Engineer: The target is a fumarate reductase/succinate dehydrogenase flavoprotein-like C-terminal domain-containing protein from the Patescibacteria group.

Target sequence: MIRQQLQKLMWEKVGIVRRRRYLKEALKQIKKWEKQKVEDMELRNMLLVSRLIVESALKRKKSLGCHYVL

Starting nanobody, numbered sequentially: EVQLAESGGGLVEPGGSLRLSCAASGRFPLIFVFGWGRQAPGKQRELVATITRNEITIYVDSVKGRFTISRDNAKNTVYLQMNSLKPEDTAVYYCNALGFLSPGRLRLSWGQGTQVTVSS

Predicted structure:
Amino acid sequence: MIRQQLQKLMWEKVGIVRRRRYLKEALKQIKKWEKQKVEDMELRNMLLVSRLIVESALKRKKSLGCHYVL
Amino acid sequence: EVQLAESGGGLVEPGGSLRLSCAASGRFPLIFVFGWGRQAPGKQRELVATITRNEITIYVDSVKGRFTISRDNAKNTVYLQMNSLKPEDTAVYYCNALGFLSPGRLRLSWGQGTQVTVSS
């Protein structure tokens, strides 16, 4: 289900270990889910906010410093 | 679960200013962002502004240059300074948070909202 997959994706690729390649992969997948018919309004909002987080992270390397946990 | 309490809404004339506050409480082992959304009558809720833990800010185009989001991590509080208000800014403003409540439980949480009315 998209909710569970989003939770896994955000935990693994955005929240714990963050690399630019992983962020790009996360962005592609989030955009794919946004194109699907998602009737759950909470999930649609989660996808939107998650996309904005990842897009912002990809545009600002200097601003990503404290989010990289290795 | 995170609990969000908004304050600072009210009635203001066009061109005026308001500052919204959102106090966050409860348990959040990891929070990615706090933010603000708004919902005008008869419309879908829209994102307004988002701020990360390291104070990176994101705004929708309609409020850029007029609204400023900030946070005080010591108080777990997020603010929205709204300047040059227009009648089209009239809405219920909701604080939000996206983050993990526990491992594997990603949640988008919303407050109860505060009314902002911009009218002559």
């Amino acid at each position: 289900m998209i909710r569970q997959q989003l939770q896994k994706l955000m935990w693994e690729k955005v929240g714990i270990v963050r690399r630019r390649r992983y962020l790009k992969e996360a962005l592609k997948q989030i955009k794919k889910w946004e194109k699907q018919k998602v009737e759950d309004m909470e999930l649609r909002n989660m996808l939107l906010v998650s996309r904005l987080i990842v897009e912002s992270a990809l545009k600002r390397k200097k601003s990503l410093g404290c989010h990289y946990v290795l | 679960e995170v609990q969000l309490a908004e304050s600072g809404g009210g009635l203001v004339e066009p061109g005026g200013s308001l500052r919204l506050s959102c106090a966050a409480s409860g348990r959040f082992p990891l929070i990615f962002v706090f933010g603000w959304g708004r919902q005008a009558p008869g419309k879908q809720r829209e994102l307004v502004a988002t701020i990360t833990r390291n104070e990176i800010t994101i705004y929708v185009d309609s409020v850029k240059g007029r609204f400023t989001i900030s946070r005080d991590n010591a108080k777990n509080t997020v603010y929205l300074q709204m300047n040059s208000l227009k009648p089209e800014d009239t809405a219920v403003y909701y604080c939000n948070a996206l983050g993990f409540l526990s491992p594997g439980r990603l949640r988008l949480s919303w407050g109860q909202g505060t009314q902002v009315t911009v009218s002559s």

Analyst: All structures and binding effects here are predictions, not measurements.

Engineer: Tighter or looser binding after I58L?

Analyst: Neither, really, in the prediction. In the binder's CDR2, Ile58 rests against target Leu52 and Ser56. Leucine keeps only Leu52, suggesting the Ser56 contact matters little. The starting design remains the reference.

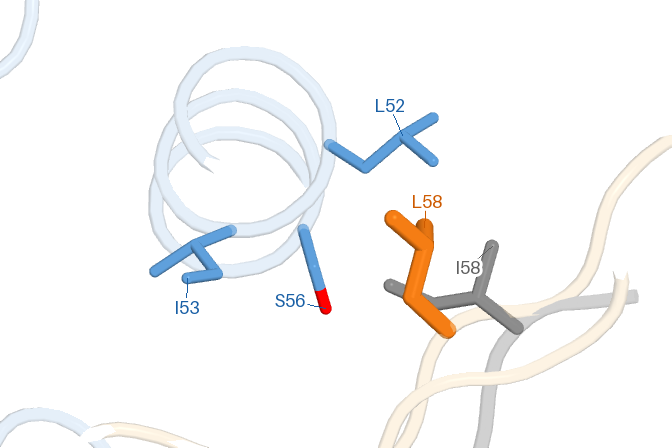
I58L beside target Leu52, Ile53 and Ser56, with the old side chain gray, the new orange and target residues blue. In every panel, a dashed line is a polar contact in that particular model; only those that persist from model to model count as bonds in the text.

Engineer: Do F32T and F100I make this a better binder?

Analyst: No, a worse one, as modelled. CDR1's Phe32 covers target Met10, Val14 and Gly15, while CDR3's Phe100 meets Met10 and Trp11. With both rings gone, no reliable pose emerges. Lost hydrophobic coverage could explain it, but neither change can be singled out.

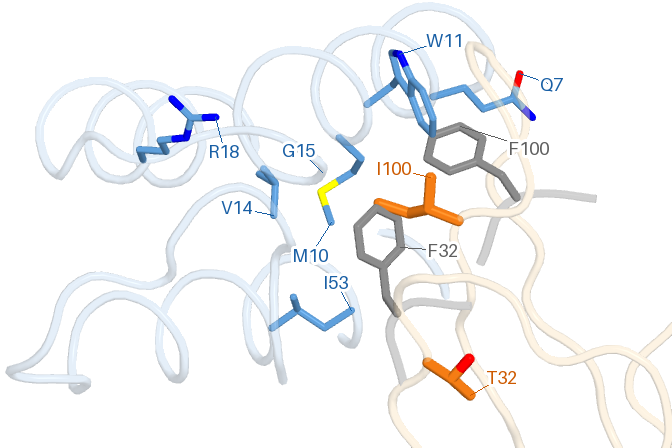
F32T and F100I near target Met10, Trp11, Val14 and Gly15.

Engineer: Does I56L compromise recognition of the target?

Analyst: No, predicted recognition is essentially unaffected. This CDR2 residue trades target Arg60 for Ser56 as the binder shifts. Binder Leu47 and Arg53 gain target Asn45 and Leu70, respectively, but binder Gly104 loses its backbone hydrogen bond to target Gln7. These may cancel out, and the reference stays.

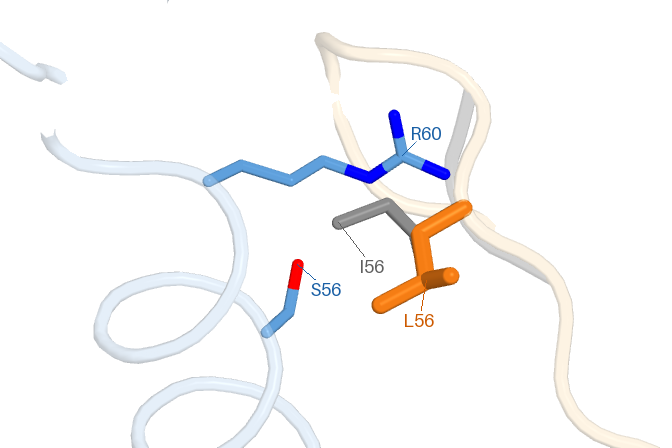
I56L near target Ser56 and Arg60, with the old binder overlaid on the new pose.

Engineer: Would F100W strengthen how the binder grips the target?

Analyst: No, it weakens the predicted grip, leaving the binder's placement uncertain. Tryptophan is still aromatic, but its double ring may not fit where phenylalanine meets target Met10 and Trp11.

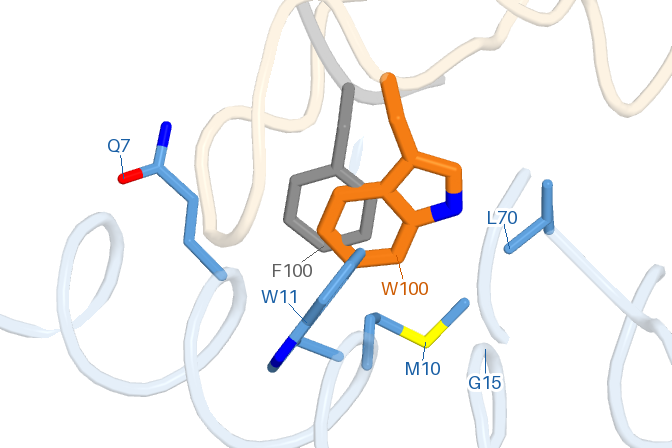
F100W near target Gln7, Met10, Trp11 and Gly15.

Engineer: Does L30N with L108K improve binding, or is it a liability?

Analyst: It's a predicted liability. CDR1's Leu30 only grazes target Trp11 and Gly15, whereas CDR3's Leu108 lies against Asn45 and Met46. The variant has no dependable pose. A charge beside that methionine may be costly, though the trial doesn't separate the changes.

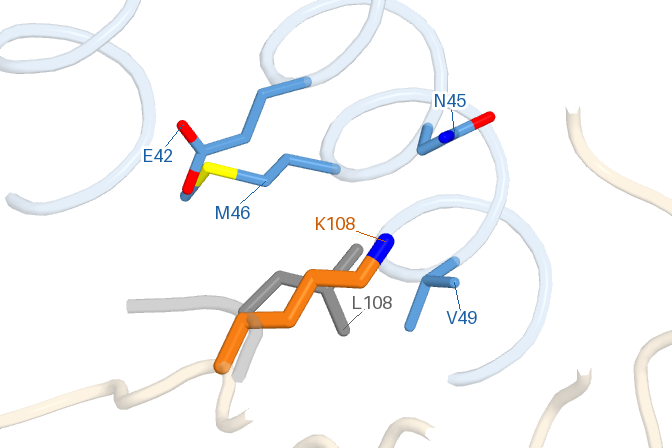
L108K near target Glu42, Asn45, Met46 and Val49.

Engineer: Tighter or looser after G104Y?

Analyst: Tighter, by prediction. CDR3's Gly104 offers just a backbone hydrogen bond to target Gln7. Tyrosine lies against target Lys8, Trp11 and Glu12 and hydrogen-bonds to Glu12, while binder Leu47 gains target Asn45. A ring with a polar tip seems to suit this partly charged helical surface. This becomes the reference.

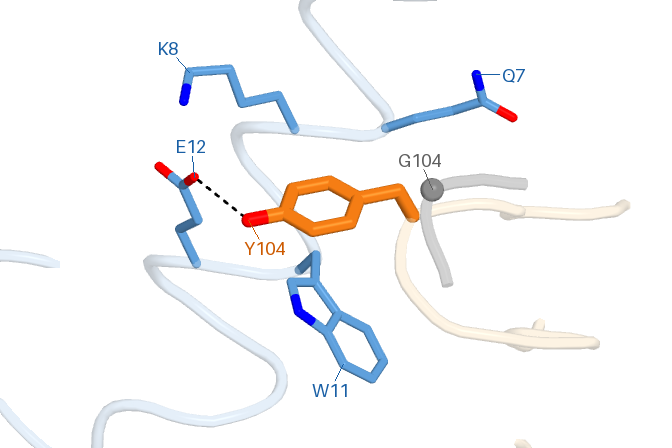
G104Y near target Gln7, Lys8, Trp11 and Glu12.

Engineer: Do L30I and Y104W make it a better binder?

Analyst: No, a worse one is expected, with no trustworthy pose. Binder Leu30 has no stable contact to lose, so suspicion falls on the bulkier tryptophan, which lacks tyrosine's hydroxyl for target Glu12. That remains an inference.

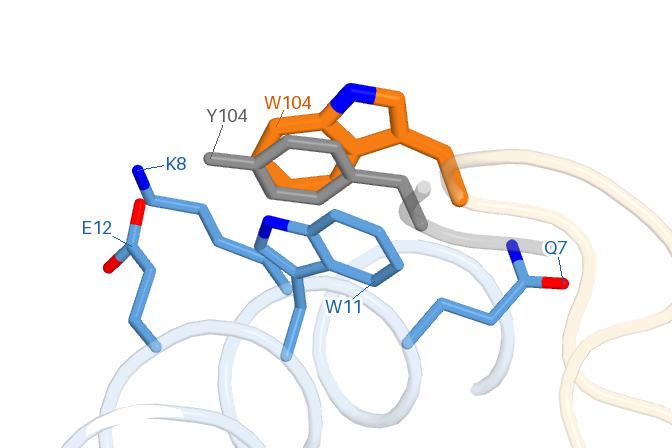
Y104W near target Gln7, Lys8, Trp11 and Glu12.

Engineer: Does L98F compromise recognition?

Analyst: No, predicted recognition improves. CDR3's Leu98 reaches only target Val49; phenylalanine adds Met46, Ser50 and Ile53. The broad ring apparently fills out a largely hydrophobic helix face. Phe98 joins Tyr104 in the reference.

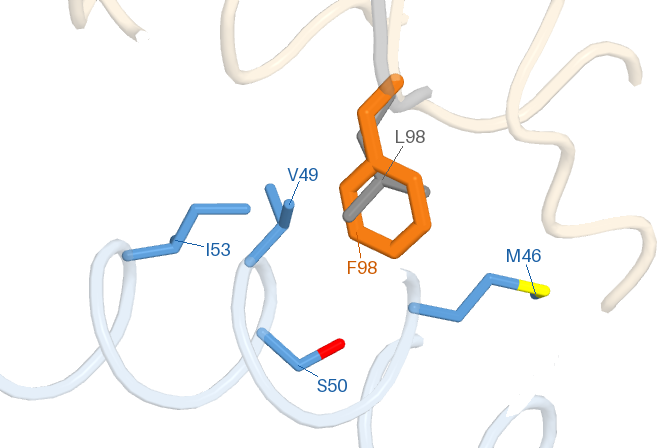
L98F near target Met46, Val49, Ser50 and Ile53.

Engineer: Would F98I strengthen the grip?

Analyst: No, it greatly weakens the modelled grip. Isoleucine retains only target Val49, and binder Leu106 loses target Leu6. Like leucine, it is hydrophobic but seems to lack the ring's reach.

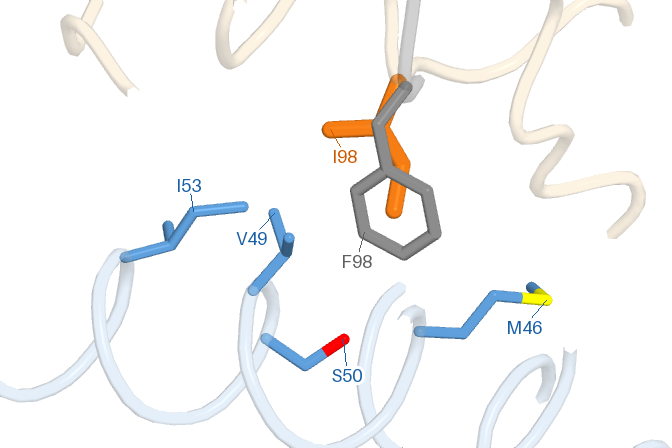
F98I near target Met46, Val49, Ser50 and Ile53.

Engineer: Does combining I58V, S102Y, P103L and R105K improve binding, or is it a liability?

Analyst: It's a liability in the prediction. Binder Val58 keeps target Leu52, and Lys105, like arginine, skims target Gln7. In CDR3, however, replacing Ser102 and Pro103 loses a glancing and a firmer contact with target Trp11, and neighbouring Tyr104 loses target Lys8 and Glu12. Proline's rigidity may hold this loop in place, though its role isn't isolated.

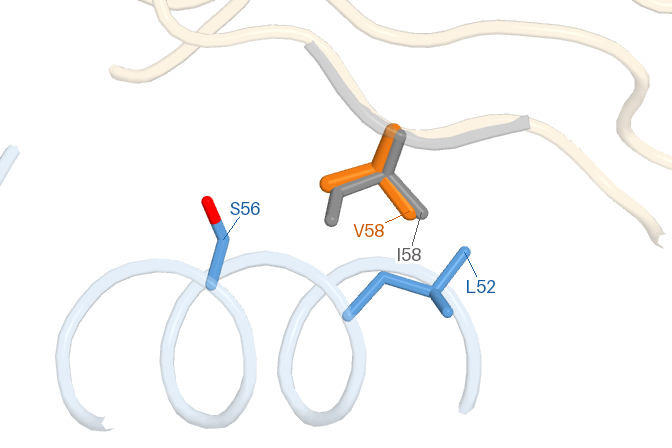
I58V near target Leu52 and Ser56, with the old binder overlaid on the new pose.

Engineer: Tighter or looser after F98W?

Analyst: Much looser, as computed, and without a settled pose. The target patch of Met46, Val49, Ser50 and Ile53 appears selective about size: leucine and isoleucine cover too little, and tryptophan is probably too bulky.

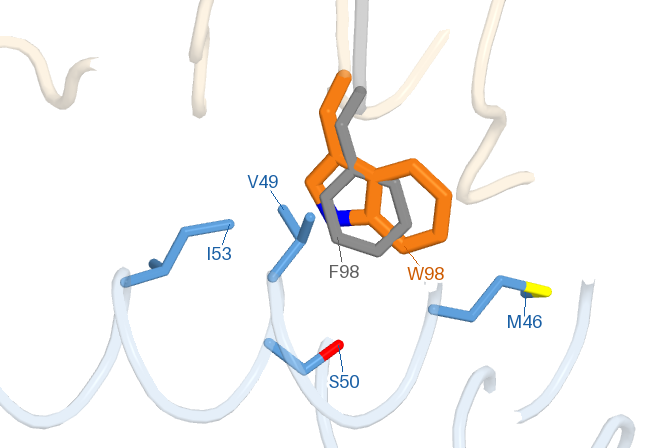
F98W near target Met46, Val49, Ser50 and Ile53.

Engineer: Do F32A, S102A, Y104W and R105S make a better binder?

Analyst: No, a far worse one is predicted. Binder Ala32 gives up target Met10, Val14, Gly15 and Ile53. Binder Trp104 keeps tyrosine's packing partners but not its hydrogen bond to target Glu12, and binder Leu106 loses target Leu6. Positions 102 and 105 stay marginal. Several losses may add up.

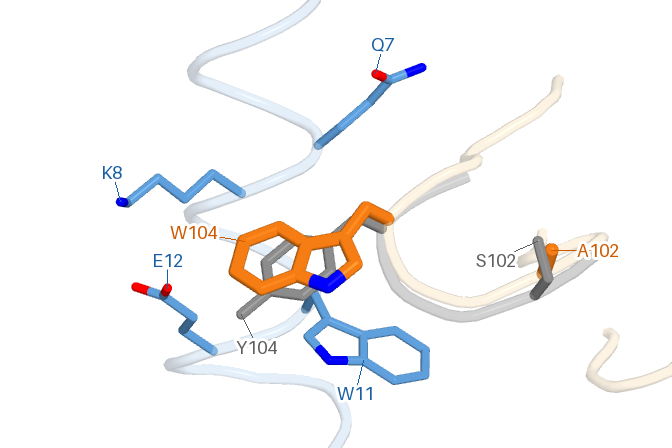
Y104W and S102A near target Gln7, Lys8, Trp11 and Glu12.

Engineer: Does F100Y compromise recognition?

Analyst: Yes, predicted recognition is severely compromised. Tyrosine keeps target Trp11 and hydrogen-bonds to the backbone of Gln7 and Trp11, but loses Met10. Binder Phe32 also loses target Val14, and Phe98 loses target Ser50. Accommodating the hydroxyl seems to cost more in packing than the new bonds repay.

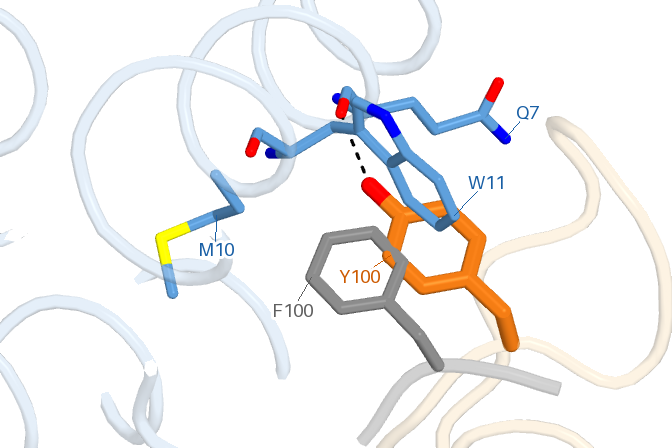
F100Y near target Gln7, Met10 and Trp11.

Engineer: Would V33A with I56G strengthen the grip?

Analyst: Yes, it strengthens predicted binding. CDR1's Ala33 still meets target Ile53, and Gly56, like isoleucine, only brushes target Ser56. The gains lie elsewhere: binder Leu30, Thr50 and Thr52 now meet target Gly15, Leu52 and Ile53, respectively. Smaller side chains may let their neighbours settle closer. Both changes enter the reference.

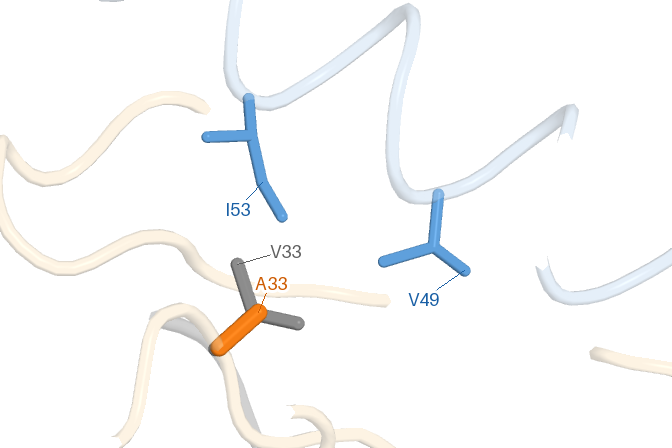
V33A near target Val49 and Ile53.

Engineer: Does F32L with S102G improve binding, or is it a liability?

Analyst: Neither; it's predicted to be neutral. Binder Leu32 keeps target Ile53 but drops Met10, Val14 and Gly15, while position 102 still grazes Trp11. Binder Leu108 gains target Asn45, and Thr50 loses target Leu52. The ring at 32 looks dispensable here, though the contacts don't fully explain why. The reference stays.

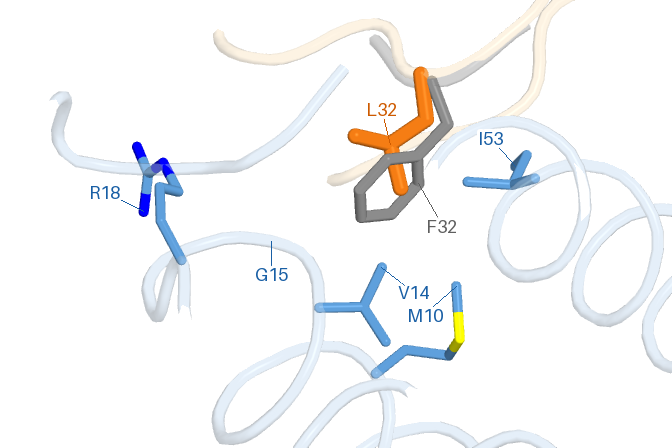
F32L near target Met10, Val14, Gly15 and Ile53.

Engineer: Tighter or looser after F98E and Y104L?

Analyst: Looser, as modelled. Binder Glu98 keeps target Val49 and Ile53 and hydrogen-bonds to Ser50, but loses Met46. Binder Leu104 keeps target Lys8 and Trp11, losing Glu12 and the backbone bond to Gln7, although binder Leu108 gains target Asn45. Both the charge on a hydrophobic patch and the lost bonds could contribute.

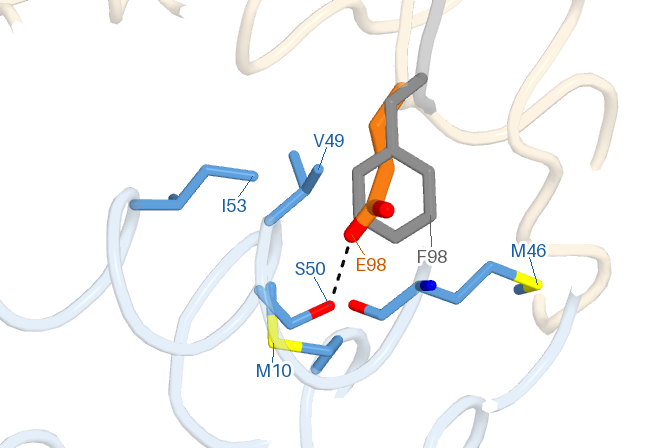
F98E near target Met46, Val49, Ser50 and Ile53.

Engineer: Do L30R, F32L, R53D and N54A make a better binder?

Analyst: Yes, they're predicted to. CDR2's Arg53 sits near target Arg18, positive against positive, and aspartate turns that into a salt bridge. Binder Arg30 hydrogen-bonds to the backbone of target Gly15, where leucine only rested, but brings its own positive charge near Arg18. Binder Leu32 keeps only target Ile53, and Ala54 swaps several faint contacts for packing against target Ser56. The charge reversal is a plausible cause, but isn't tested alone. All four enter the reference.

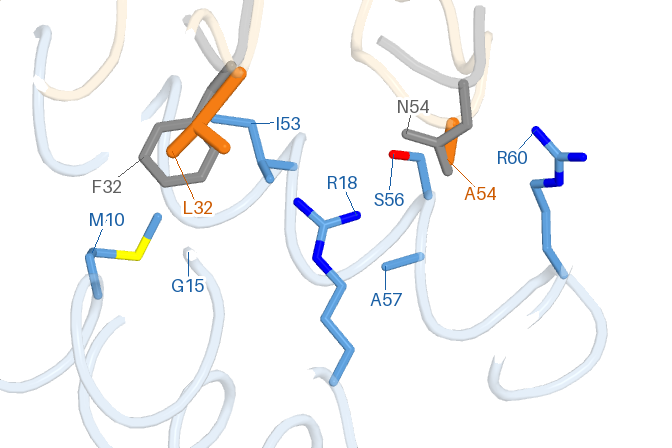
F32L and N54A near target Met10, Gly15, Arg18, Ile53 and Ser56.

Engineer: Does A54D compromise recognition?

Analyst: No, computed recognition is about the same. Aspartate keeps target Ser56, reaches Arg60, and hydrogen-bonds to Ser56 and the backbone of Ala57. The cost of stripping water from its charge may offset those gains. The reference keeps Ala54.

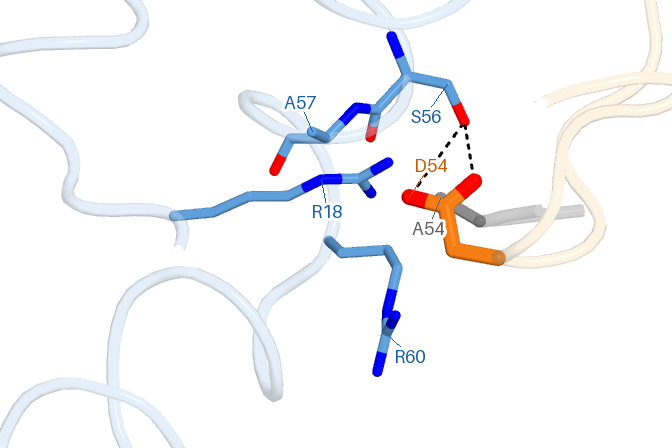
A54D near target Arg18, Ser56, Ala57 and Arg60.

Engineer: Which design is best overall?

Analyst: The one carrying L30R, F32L, V33A, R53D, N54A, I56G, L98F and G104Y, which is predicted to bind far better than the start.

Final sequence: EVQLAESGGGLVEPGGSLRLSCAASGRFPRILAFGWGRQAPGKQRELVATITDAEGTIYVDSVKGRFTISRDNAKNTVYLQMNSLKPEDTAVYYCNAFGFLSPYRLRLSWGQGTQVTVSS

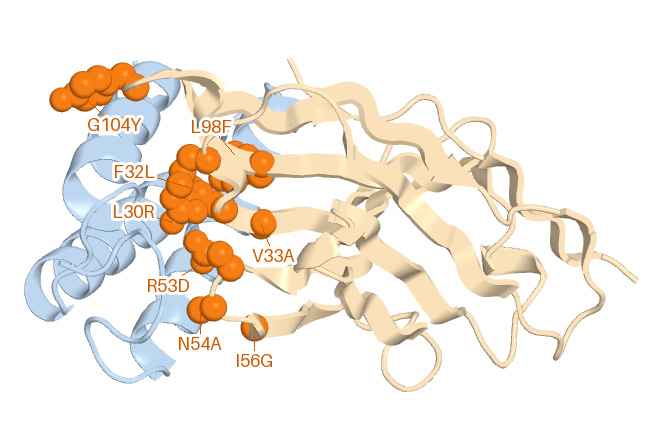
The final complex, with the target pale blue, the binder pale orange and side chains that differ from the start as orange spheres.

Engineer: What does this target want from a binder?

Analyst: The predictions favor closely fitted aromatics in CDR3: Phe98 across target Met46, Val49, Ser50 and Ile53; Phe100 against target Met10 and Trp11; and Tyr104 along target Lys8 and Trp11, hydrogen-bonding to Glu12. Binder Pro103, Leu106 and Leu108 supply nonpolar packing around them.

With less certainty, because the changes come in groups, they favor small residues at binder positions 33 and 56, an acid at 53 facing target Arg18, and leucine or phenylalanine at 32. They argue against aliphatic replacements or tryptophan at 98, tryptophan or tyrosine at 100, and probably charges at 98 or 108. Extra hydrogen bonds alone don't ensure tighter predicted binding, especially when hydrophobic packing is lost.